The starting design is a nanobody set against an antibiotic biosynthesis monooxygenase from Flavobacteriaceae.

Target: MIQRIWHGYTAPENAEAYETLLKEDIMPGIANKQIPGYLGMQILRRVSEENQGEIEFITIMNFSKLEDIKGFVGKNYAMANLPEKAVKLMKRYDTQSQHYDIRDQQEY

Starting nanobody: EVQLQASGGGLVQAGGSLRLSCAASRSDVNFYYMGWYRQAPGKQRELVASIDGLGDEKYPDSVKGRFAISRDNAENTVYLQMNSLKPEDTAVYYCNTKDLNDEEFWGQGTQVTVSS

Predicted complex (target, then binder):
């Protein structure tokens, strides 16, 4: 199982709108496309006690294998693949995504 | 610099079909937006189809159900399948893309003429 991880940063005033867009539009929209090998998505919002002028979000997409990611985004699979609605809410964002193989997972 | 090459236009009878394609000159760029616009003489350029980085499609009511946009990320190419063509679809069709640095690119256009 491969995780595709992306980081985006909103201005504080856009954070709630972006989180809602992710939960109610982007995540269900991706699921409805029935992408081969796509297993699901987690949405993370950074916990911080400091006001830094931006709010960090992480999306973690799970795929069965790297070839399924190439089928989704193309041969330049490290490049980010973003909807226009999300780009319009960002202050800044990563133009690339990172890919990780899960080697171990334990619950205690 | 990205250059967009649009093709597939031509003369077609009403009720017919055409497939437009638009290829980017570079394969190392990802676009979060690819779209088709059209402009008839004396009119404003208008959107006829768009597809974003996640494959979400948008159509105005005037073409919904008749036109279909698609993209091939391996070839950095966007397509417009136009079915049930009408004389009012006659226009120059332009492809448009936006990359992750918010740079916008336009093709030179391809003429579509639908005869009655």

Residues are numbered sequentially along each chain, not by an antibody scheme. The binder's CDR2 sets Leu54 among the target's Ile30, Phe72, Asn81 and Pro83, while Leu100 of CDR3 rests near target Tyr93. CDR1 reaches target Asn76, Met79, Glu84 and Val87, and framework Asn73 meets target Phe72 and Val73.

Every structure and binding outcome here is computed, not measured. Each variant mutates the incumbent, the best binder so far, and is compared with it.

The first variant changes aspartate 52, beside target Pro83, to proline, and leucine 54, in the pocket by target Phe72, to phenylalanine. If these mutations are introduced, binding is predicted to weaken. No reliable pose emerges, though proline may strain the loop.

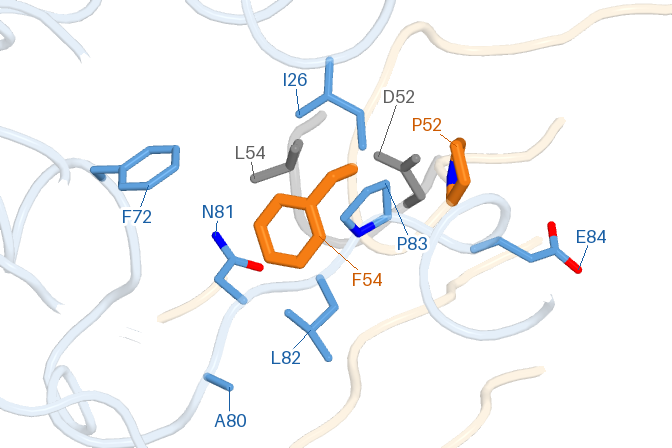
Aspartate 52 to proline and leucine 54 to phenylalanine are overlaid on the incumbent's pose near target Phe72 and Pro83, with old side chains gray, new ones orange and target residues blue. Only one of the repeated predictions is pictured each time, with dashes for its possible hydrogen bonds; the text counts only contacts that most of the models share.

Next, aspartate 52 goes to tyrosine, as does aspartate 102, which grazes target Val87. Per the model, the pair probably impairs recognition. The placement is uncertain, so neither ring can be singled out.

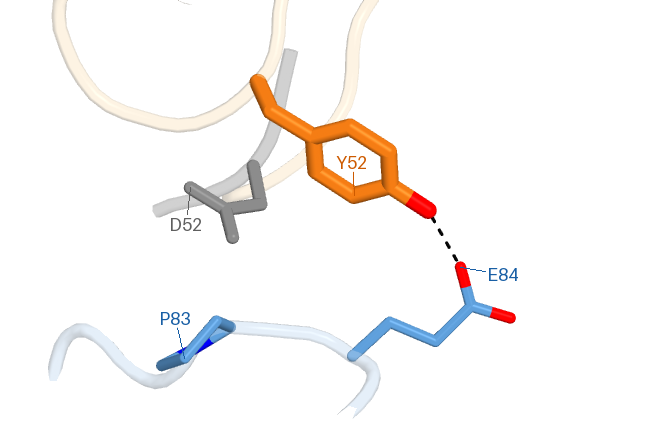
Aspartate 52 to tyrosine appears beside target Pro83 and Glu84.

Serine 27 to asparagine and aspartate 28 to glutamate alter residues near target Asn76. They accompany leucine 54 to phenylalanine in the pocket and leucine 100 to tyrosine, at a position touching target Ala80, Leu82, Tyr93 and Thr95. Against the target, these make for a worse predicted binder. There is no dependable pose, but enlarging both leucines may crowd the interface.

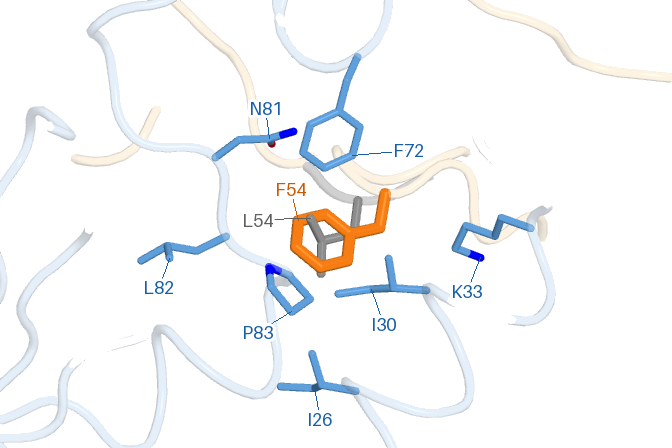
Leucine 54 to phenylalanine is shown among target Ile26, Ile30, Phe72 and Pro83.

Asparagine 30, lying against target Met79, changes to aspartate, and the pocket's leucine 54 to arginine. With these mutations, binding is expected to weaken. The model cannot settle on a pose, plausibly because charges suit these largely nonpolar surroundings poorly.

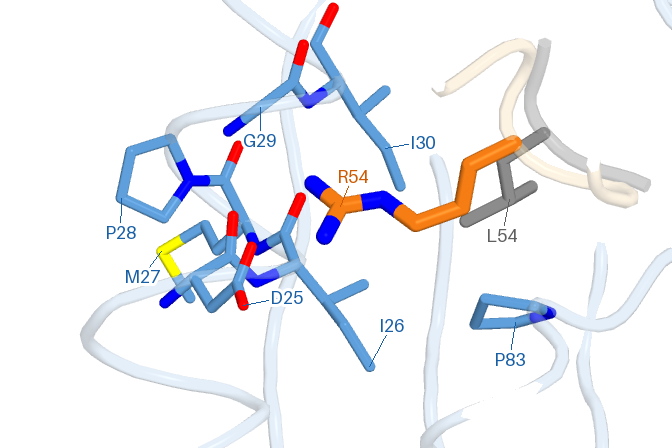
Leucine 54 to arginine is overlaid on the incumbent's pose near target Asp25, Ile26 and Ile30.

Glycine 53, whose backbone hydrogen-bonds to target Asn81 and Leu82, changes to glutamine, and leucine 100, by target Tyr93, to phenylalanine. The model suggests that recognition suffers. No firm pose results; so close a backbone approach may leave little room for a side chain at 53.

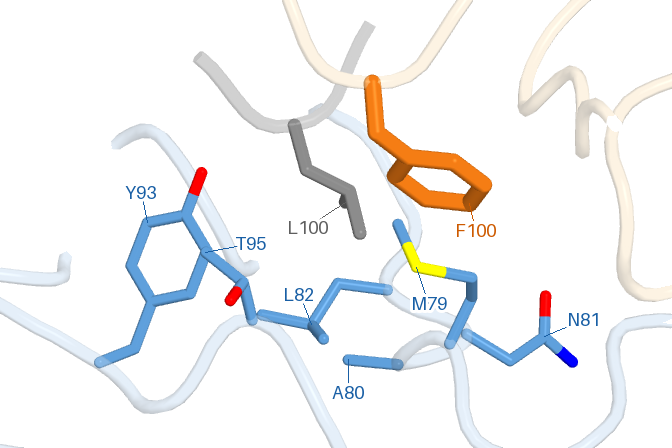
Leucine 100 to phenylalanine appears near target Ala80, Leu82, Tyr93 and Thr95.

Tyrosine 32, against target Glu84 and Val87, changes to arginine, and glycine 55, whose backbone bonds to target Lys33, to leucine. The predicted result is an essentially unchanged binder, and the incumbent stays. Arg32 lies against target Leu82 and Pro83, while Leu55 keeps the bond and adds packing on Lys33. Binder Leu54 reaches target Ile26, but Tyr33 and Asp52 lose contacts and Gly53 loses its bond to target Leu82, so gains and losses may cancel.

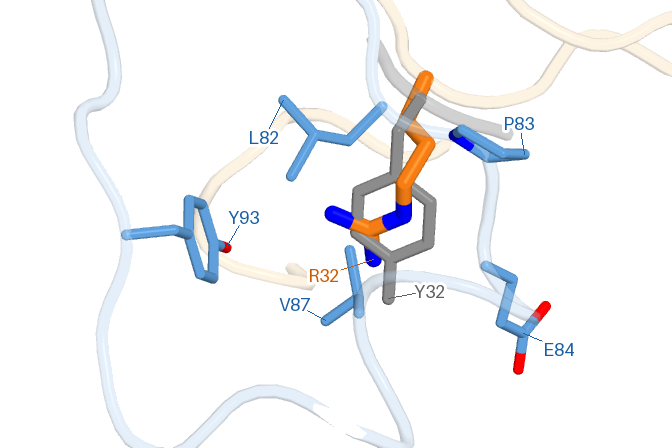
Tyrosine 32 to arginine is shown by target Leu82, Pro83, Glu84 and Val87.

Glycine 53 to alanine and glycine 55 to proline alter two backbone-bonding residues. With them come aspartate 56 to threonine, removing a salt-bridge partner of target Lys33, and leucine 100 to phenylalanine by target Tyr93. If all four are introduced, predicted binding weakens. The pose is unresolved, perhaps because CDR2 can no longer adopt its bonding shape.

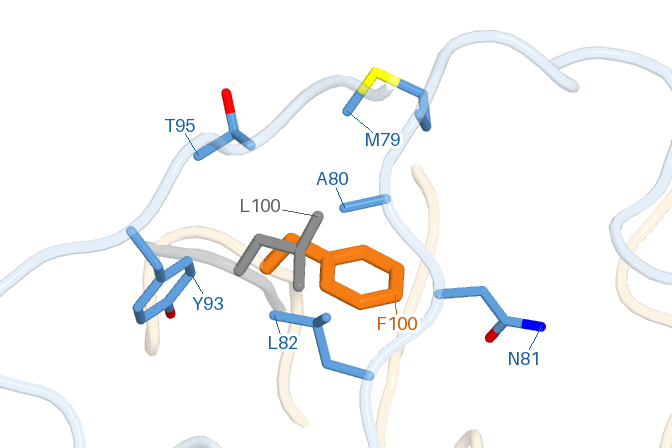
Leucine 100 to phenylalanine is overlaid on the incumbent's pose near target Leu82, Tyr93 and Thr95.

Another variant changes aspartate 28, grazing target Asn76, to threonine; glycine 53, by target Asn81, to leucine; the pocket's leucine 54 to valine; and lysine 58, which has no steady partner, to glutamate. Per the model, this probably impairs recognition. No convincing pose appears, and as in both earlier replacements of Gly53, other mutations cloud the cause.

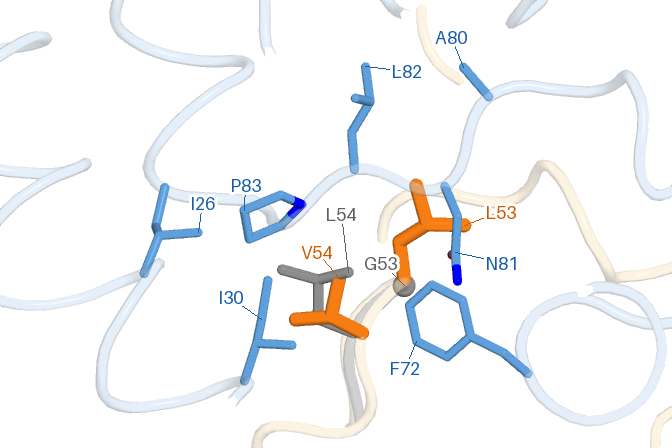
Glycine 53 to leucine and leucine 54 to valine are overlaid on the incumbent's pose near target Ile30, Phe72, Asn81 and Leu82.

Asparagine 30, by target Met79, goes to tyrosine, and leucine 54, by target Phe72, to threonine. Together they make for a worse binder in the prediction. The pose is uncertain, but short, polar threonine probably underfills the pocket.

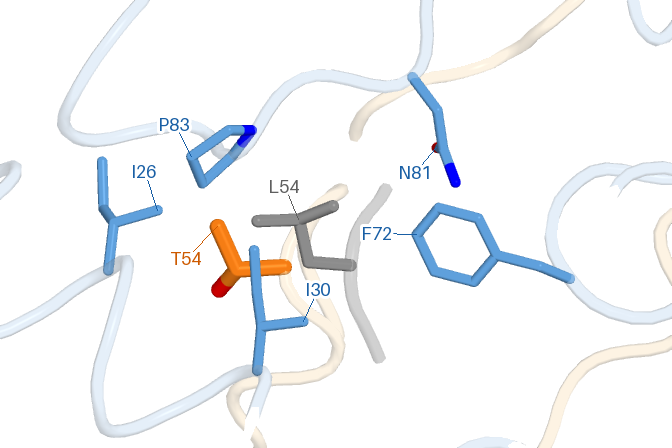
Leucine 54 to threonine is overlaid on the incumbent's pose among target Ile30, Phe72 and Pro83.

Glycine 55, bonded to target Lys33, changes to tyrosine, and leucine 100, spanning target Ala80, Leu82, Tyr93 and Thr95, to alanine. With these mutations, binding is predicted to improve, and the variant becomes the incumbent. The pose shifts: Tyr55 hydrogen-bonds to the backbone of target Val73, and binder Asn30 to that of target Thr95. Ala100 keeps only the packing and backbone bond with target Tyr93. A smaller residue here may let the nanobody reseat, though the ring at 55 could equally drive the gain.

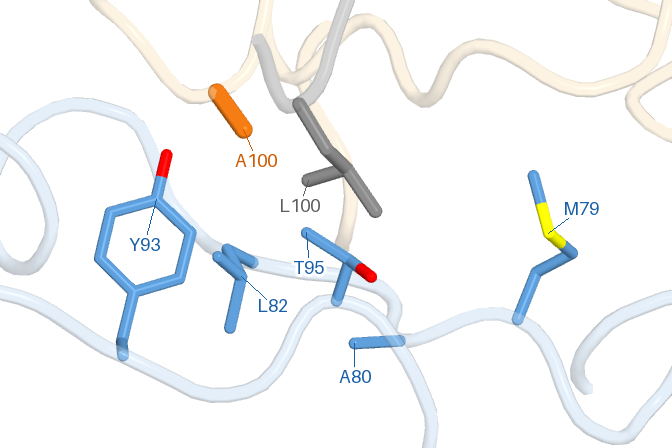
Leucine 100 to alanine appears near target Ala80, Leu82, Tyr93 and Thr95.

Tyrosine 55, bonded to target Val73, now goes to serine, and alanine 100, against target Tyr93, to asparagine. The model indicates that recognition is probably severely impaired. No stable placement is found, which suggests that at least one site needs its nonpolar surface.

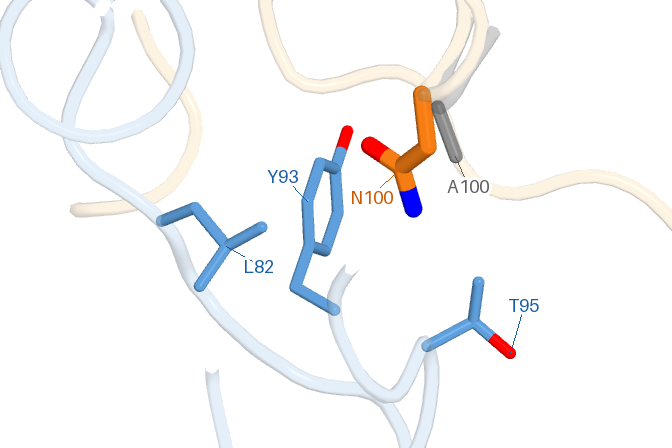
Alanine 100 to asparagine is overlaid on the incumbent's pose beside target Leu82, Tyr93 and Thr95.

Serine 27, now grazing target Met79, changes to arginine, and leucine 54, touching target Ile30, Asn81 and Pro83, to phenylalanine. Tyrosine 55 to phenylalanine removes the hydroxyl near target Val73, and alanine 100 to valine adds bulk by target Tyr93. These make for a far better predicted binder, the new incumbent.

The pose shifts again. Phe54 keeps leucine's partners and adds target Ile26, Met61, Phe72 and Leu82. Phe55 lies against target Lys33, Ile35 and Phe72, with a backbone bond to Lys33. Val100 reaches target Ala80, Leu82 and Thr95 and stays bonded to Tyr93, while Arg27 only brushes the target. Binder Asp28 and Asn30 bond to target Asn76, although the Asn30 bond to target Thr95 and the Asp56 salt bridge to target Lys33 are lost. Fuller hydrophobic packing is the likely gain. Phe54 appeared in two weaker variants earlier, so its value seems to depend on the accompanying residues.

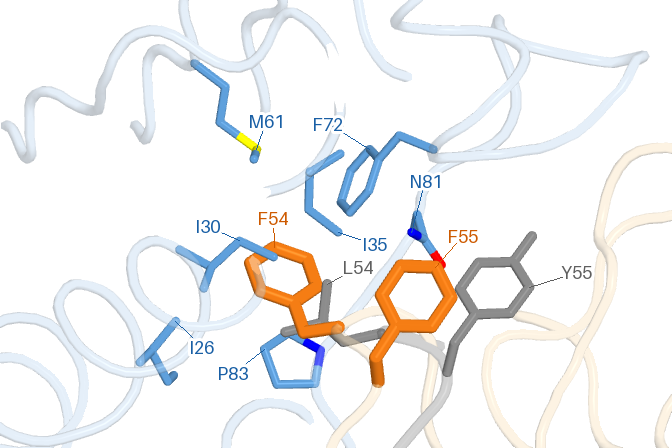
Leucine 54 and tyrosine 55, each changed to phenylalanine, are shown among target Ile26, Ile30, Ile35, Met61 and Phe72.

Tyrosine 32, now against target Leu82 and Val87, changes to valine, and phenylalanine 55, by target Ile35, to methionine. If both are introduced, binding is expected to weaken sharply. No trustworthy pose remains, hinting that hydrophobicity alone cannot replace these flat rings.

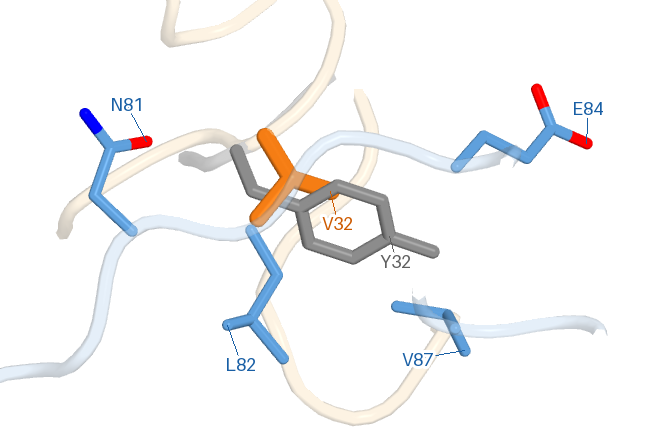
Tyrosine 32 to valine appears near target Leu82, Glu84 and Val87.

Asparagine 30, which touches target Val73 and Met79 and bonds to the Asn76 backbone, goes to valine, and phenylalanine 55, by target Ile35, to histidine. Per the model, recognition probably deteriorates greatly. The pose is undetermined, but valine lacks the hydrogen-bonding amide and histidine brings polarity to a greasy patch.

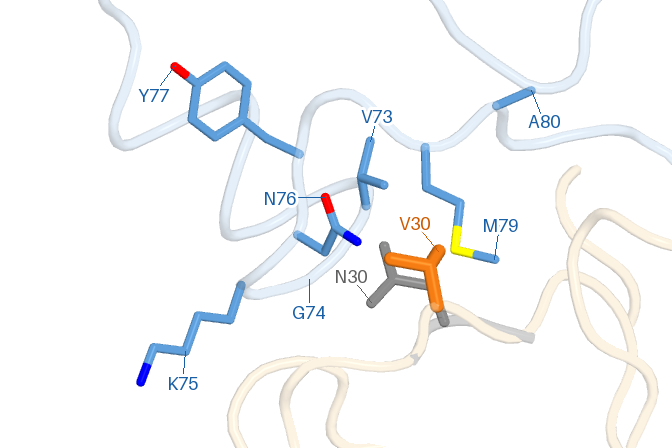
Asparagine 30 to valine is overlaid on the incumbent's pose near target Val73, Asn76 and Met79.

Three reversions follow: arginine 27 to serine near target Lys75, phenylalanine 55 to glycine by target Ile35, and valine 100 to leucine by target Leu82. They come with methionine 34 to threonine, at a position without steady contact. The set makes for a far worse predicted binder. With no reliable pose, one can only infer that Phe54 may need the ring at 55, the compact residue at 100, or both.

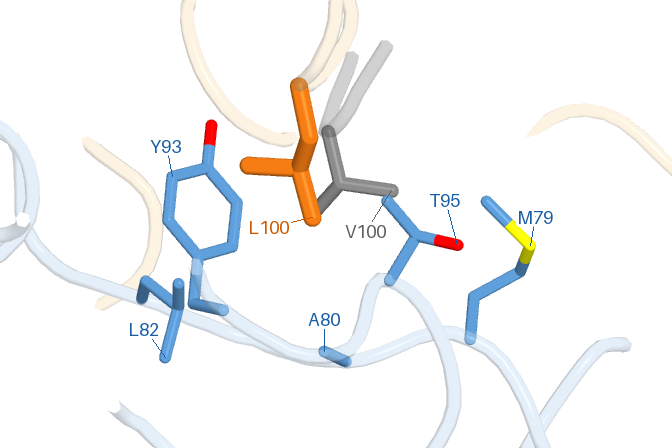
Valine 100 to leucine is shown near target Ala80, Leu82, Tyr93 and Thr95.

Tyrosine 32, against target Leu82 and Val87, changes to histidine, and serine 50, grazing target Glu84, to tyrosine. With these mutations, predicted binding weakens. His32 hydrogen-bonds to Glu84 and Tyr50 lies against it, but binder Tyr33 loses its contact with that glutamate and Lys58 its salt bridge to it. The new contacts apparently fail to repay these losses and the missing nonpolar packing at 32.

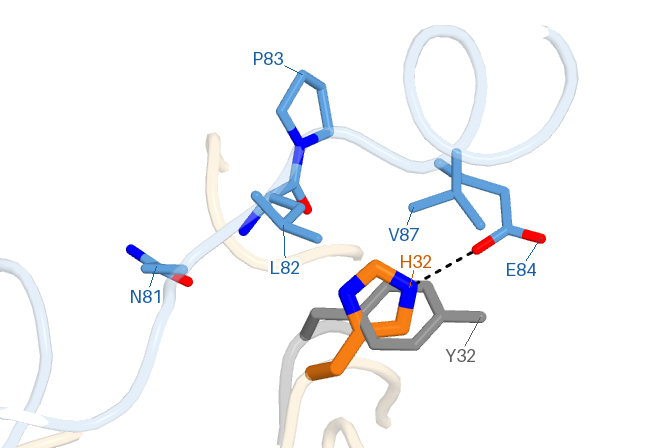
Tyrosine 32 to histidine appears by target Leu82, Glu84 and Val87.

Asparagine 30, bonded to target Asn76, goes to phenylalanine, and tyrosine 32, by target Val87, to methionine. The model suggests a severe loss of recognition. It offers no firm pose, though giving up both the amide and the tyrosine ring could unseat CDR1.

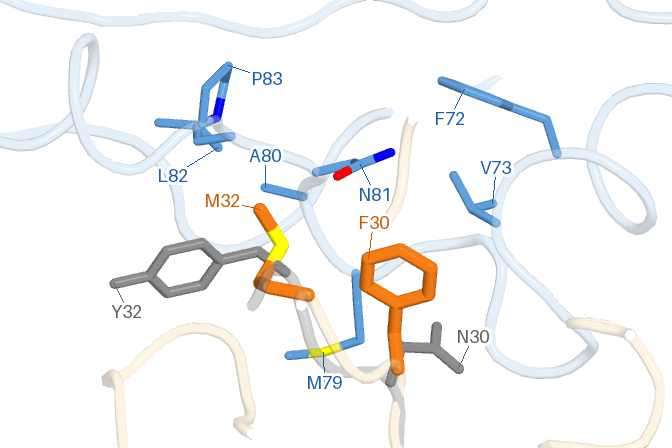
Asparagine 30 to phenylalanine and tyrosine 32 to methionine are shown near target Val73, Met79 and Leu82.

Tyrosine 33 to arginine and serine 50 to aspartate alter two neighbors of target Glu84. They join phenylalanine 54 to tyrosine in the pocket and aspartate 56, now salt-bridged to target Lys85, to tyrosine. Against the target, these make for a far worse computed binder. The pose is unresolved; a buried hydroxyl at 54 or an acid near Glu84 could be costly.

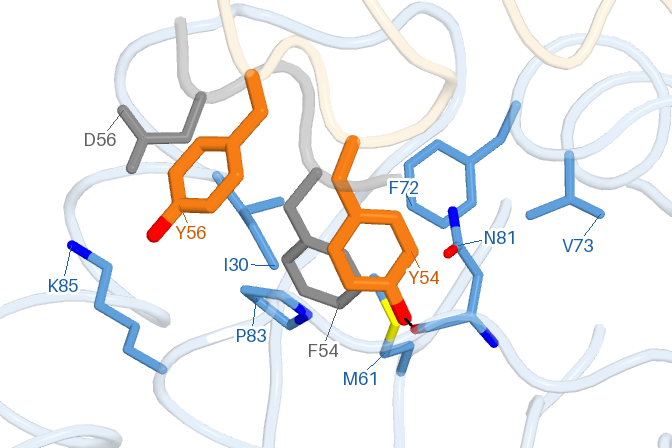
Phenylalanine 54 and aspartate 56, each changed to tyrosine, appear with target Ile30, Met61, Phe72 and Lys85.

Valine 29, which just reaches target Met79, changes to tyrosine, and tyrosine 33, against target Glu84, to leucine. If these are introduced, binding is predicted to improve, and the variant becomes the incumbent. Tyr29 packs against Met79, and Leu33 maintains the Glu84 contact. Binder Asp56 regains its salt bridge to target Lys33, while Asp52 loses packing on Glu84. The ring meeting methionine is a plausible source of the gain, though neither mutation is tested alone.

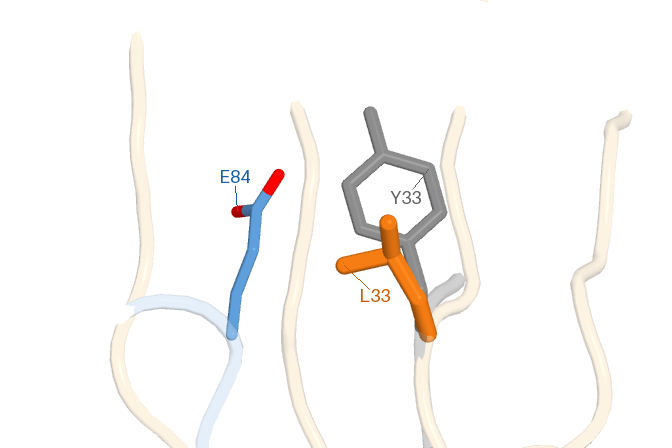
Tyrosine 33 to leucine is shown beside target Glu84.

This incumbent is the best design overall, with a confidently modelled interface and far better predicted binding than the start. It carries Arg27, Tyr29, Leu33, Phe54, Phe55 and Val100.

Final nanobody: EVQLQASGGGLVQAGGSLRLSCAASRRDYNFYLMGWYRQAPGKQRELVASIDGFFDEKYPDSVKGRFAISRDNAENTVYLQMNSLKPEDTAVYYCNTKDVNDEEFWGQGTQVTVSS

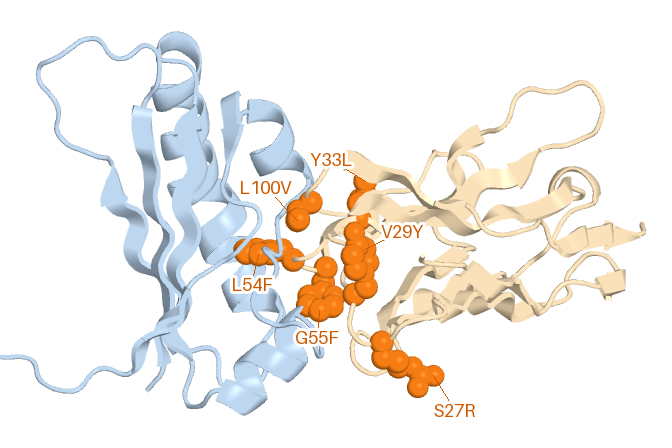
The final complex shows the target in pale blue, the binder in pale orange and the side chains that differ from the start as orange spheres.

For this target, the predictions favor a hydrophobic CDR2 tip: Phe54 in the pocket lined by target Ile26, Ile30, Met61 and Phe72, and Phe55 against target Lys33 and Ile35. They favor this pair together with a compact nonpolar residue such as valine at 100, its backbone bonded to target Tyr93. Gly53 is best kept for its backbone bonds to target Asn81 and Leu82. In CDR1, the preferred arrangement is Tyr29 on target Met79, Asn30 bonded to target Asn76, Tyr32 on target Leu82 and Val87, and Leu33 by target Glu84. Binder Asp56 and Lys58 add salt bridges to target Lys33 and Glu84.

Since every variant combines mutations, the cautions are inferences. The predictions disfavor polar, charged or short side chains at 54, loss of the hydrophobic ring at 55, aromatic or polar residues at 100, and replacement of Asn30, Asp52 or Gly53.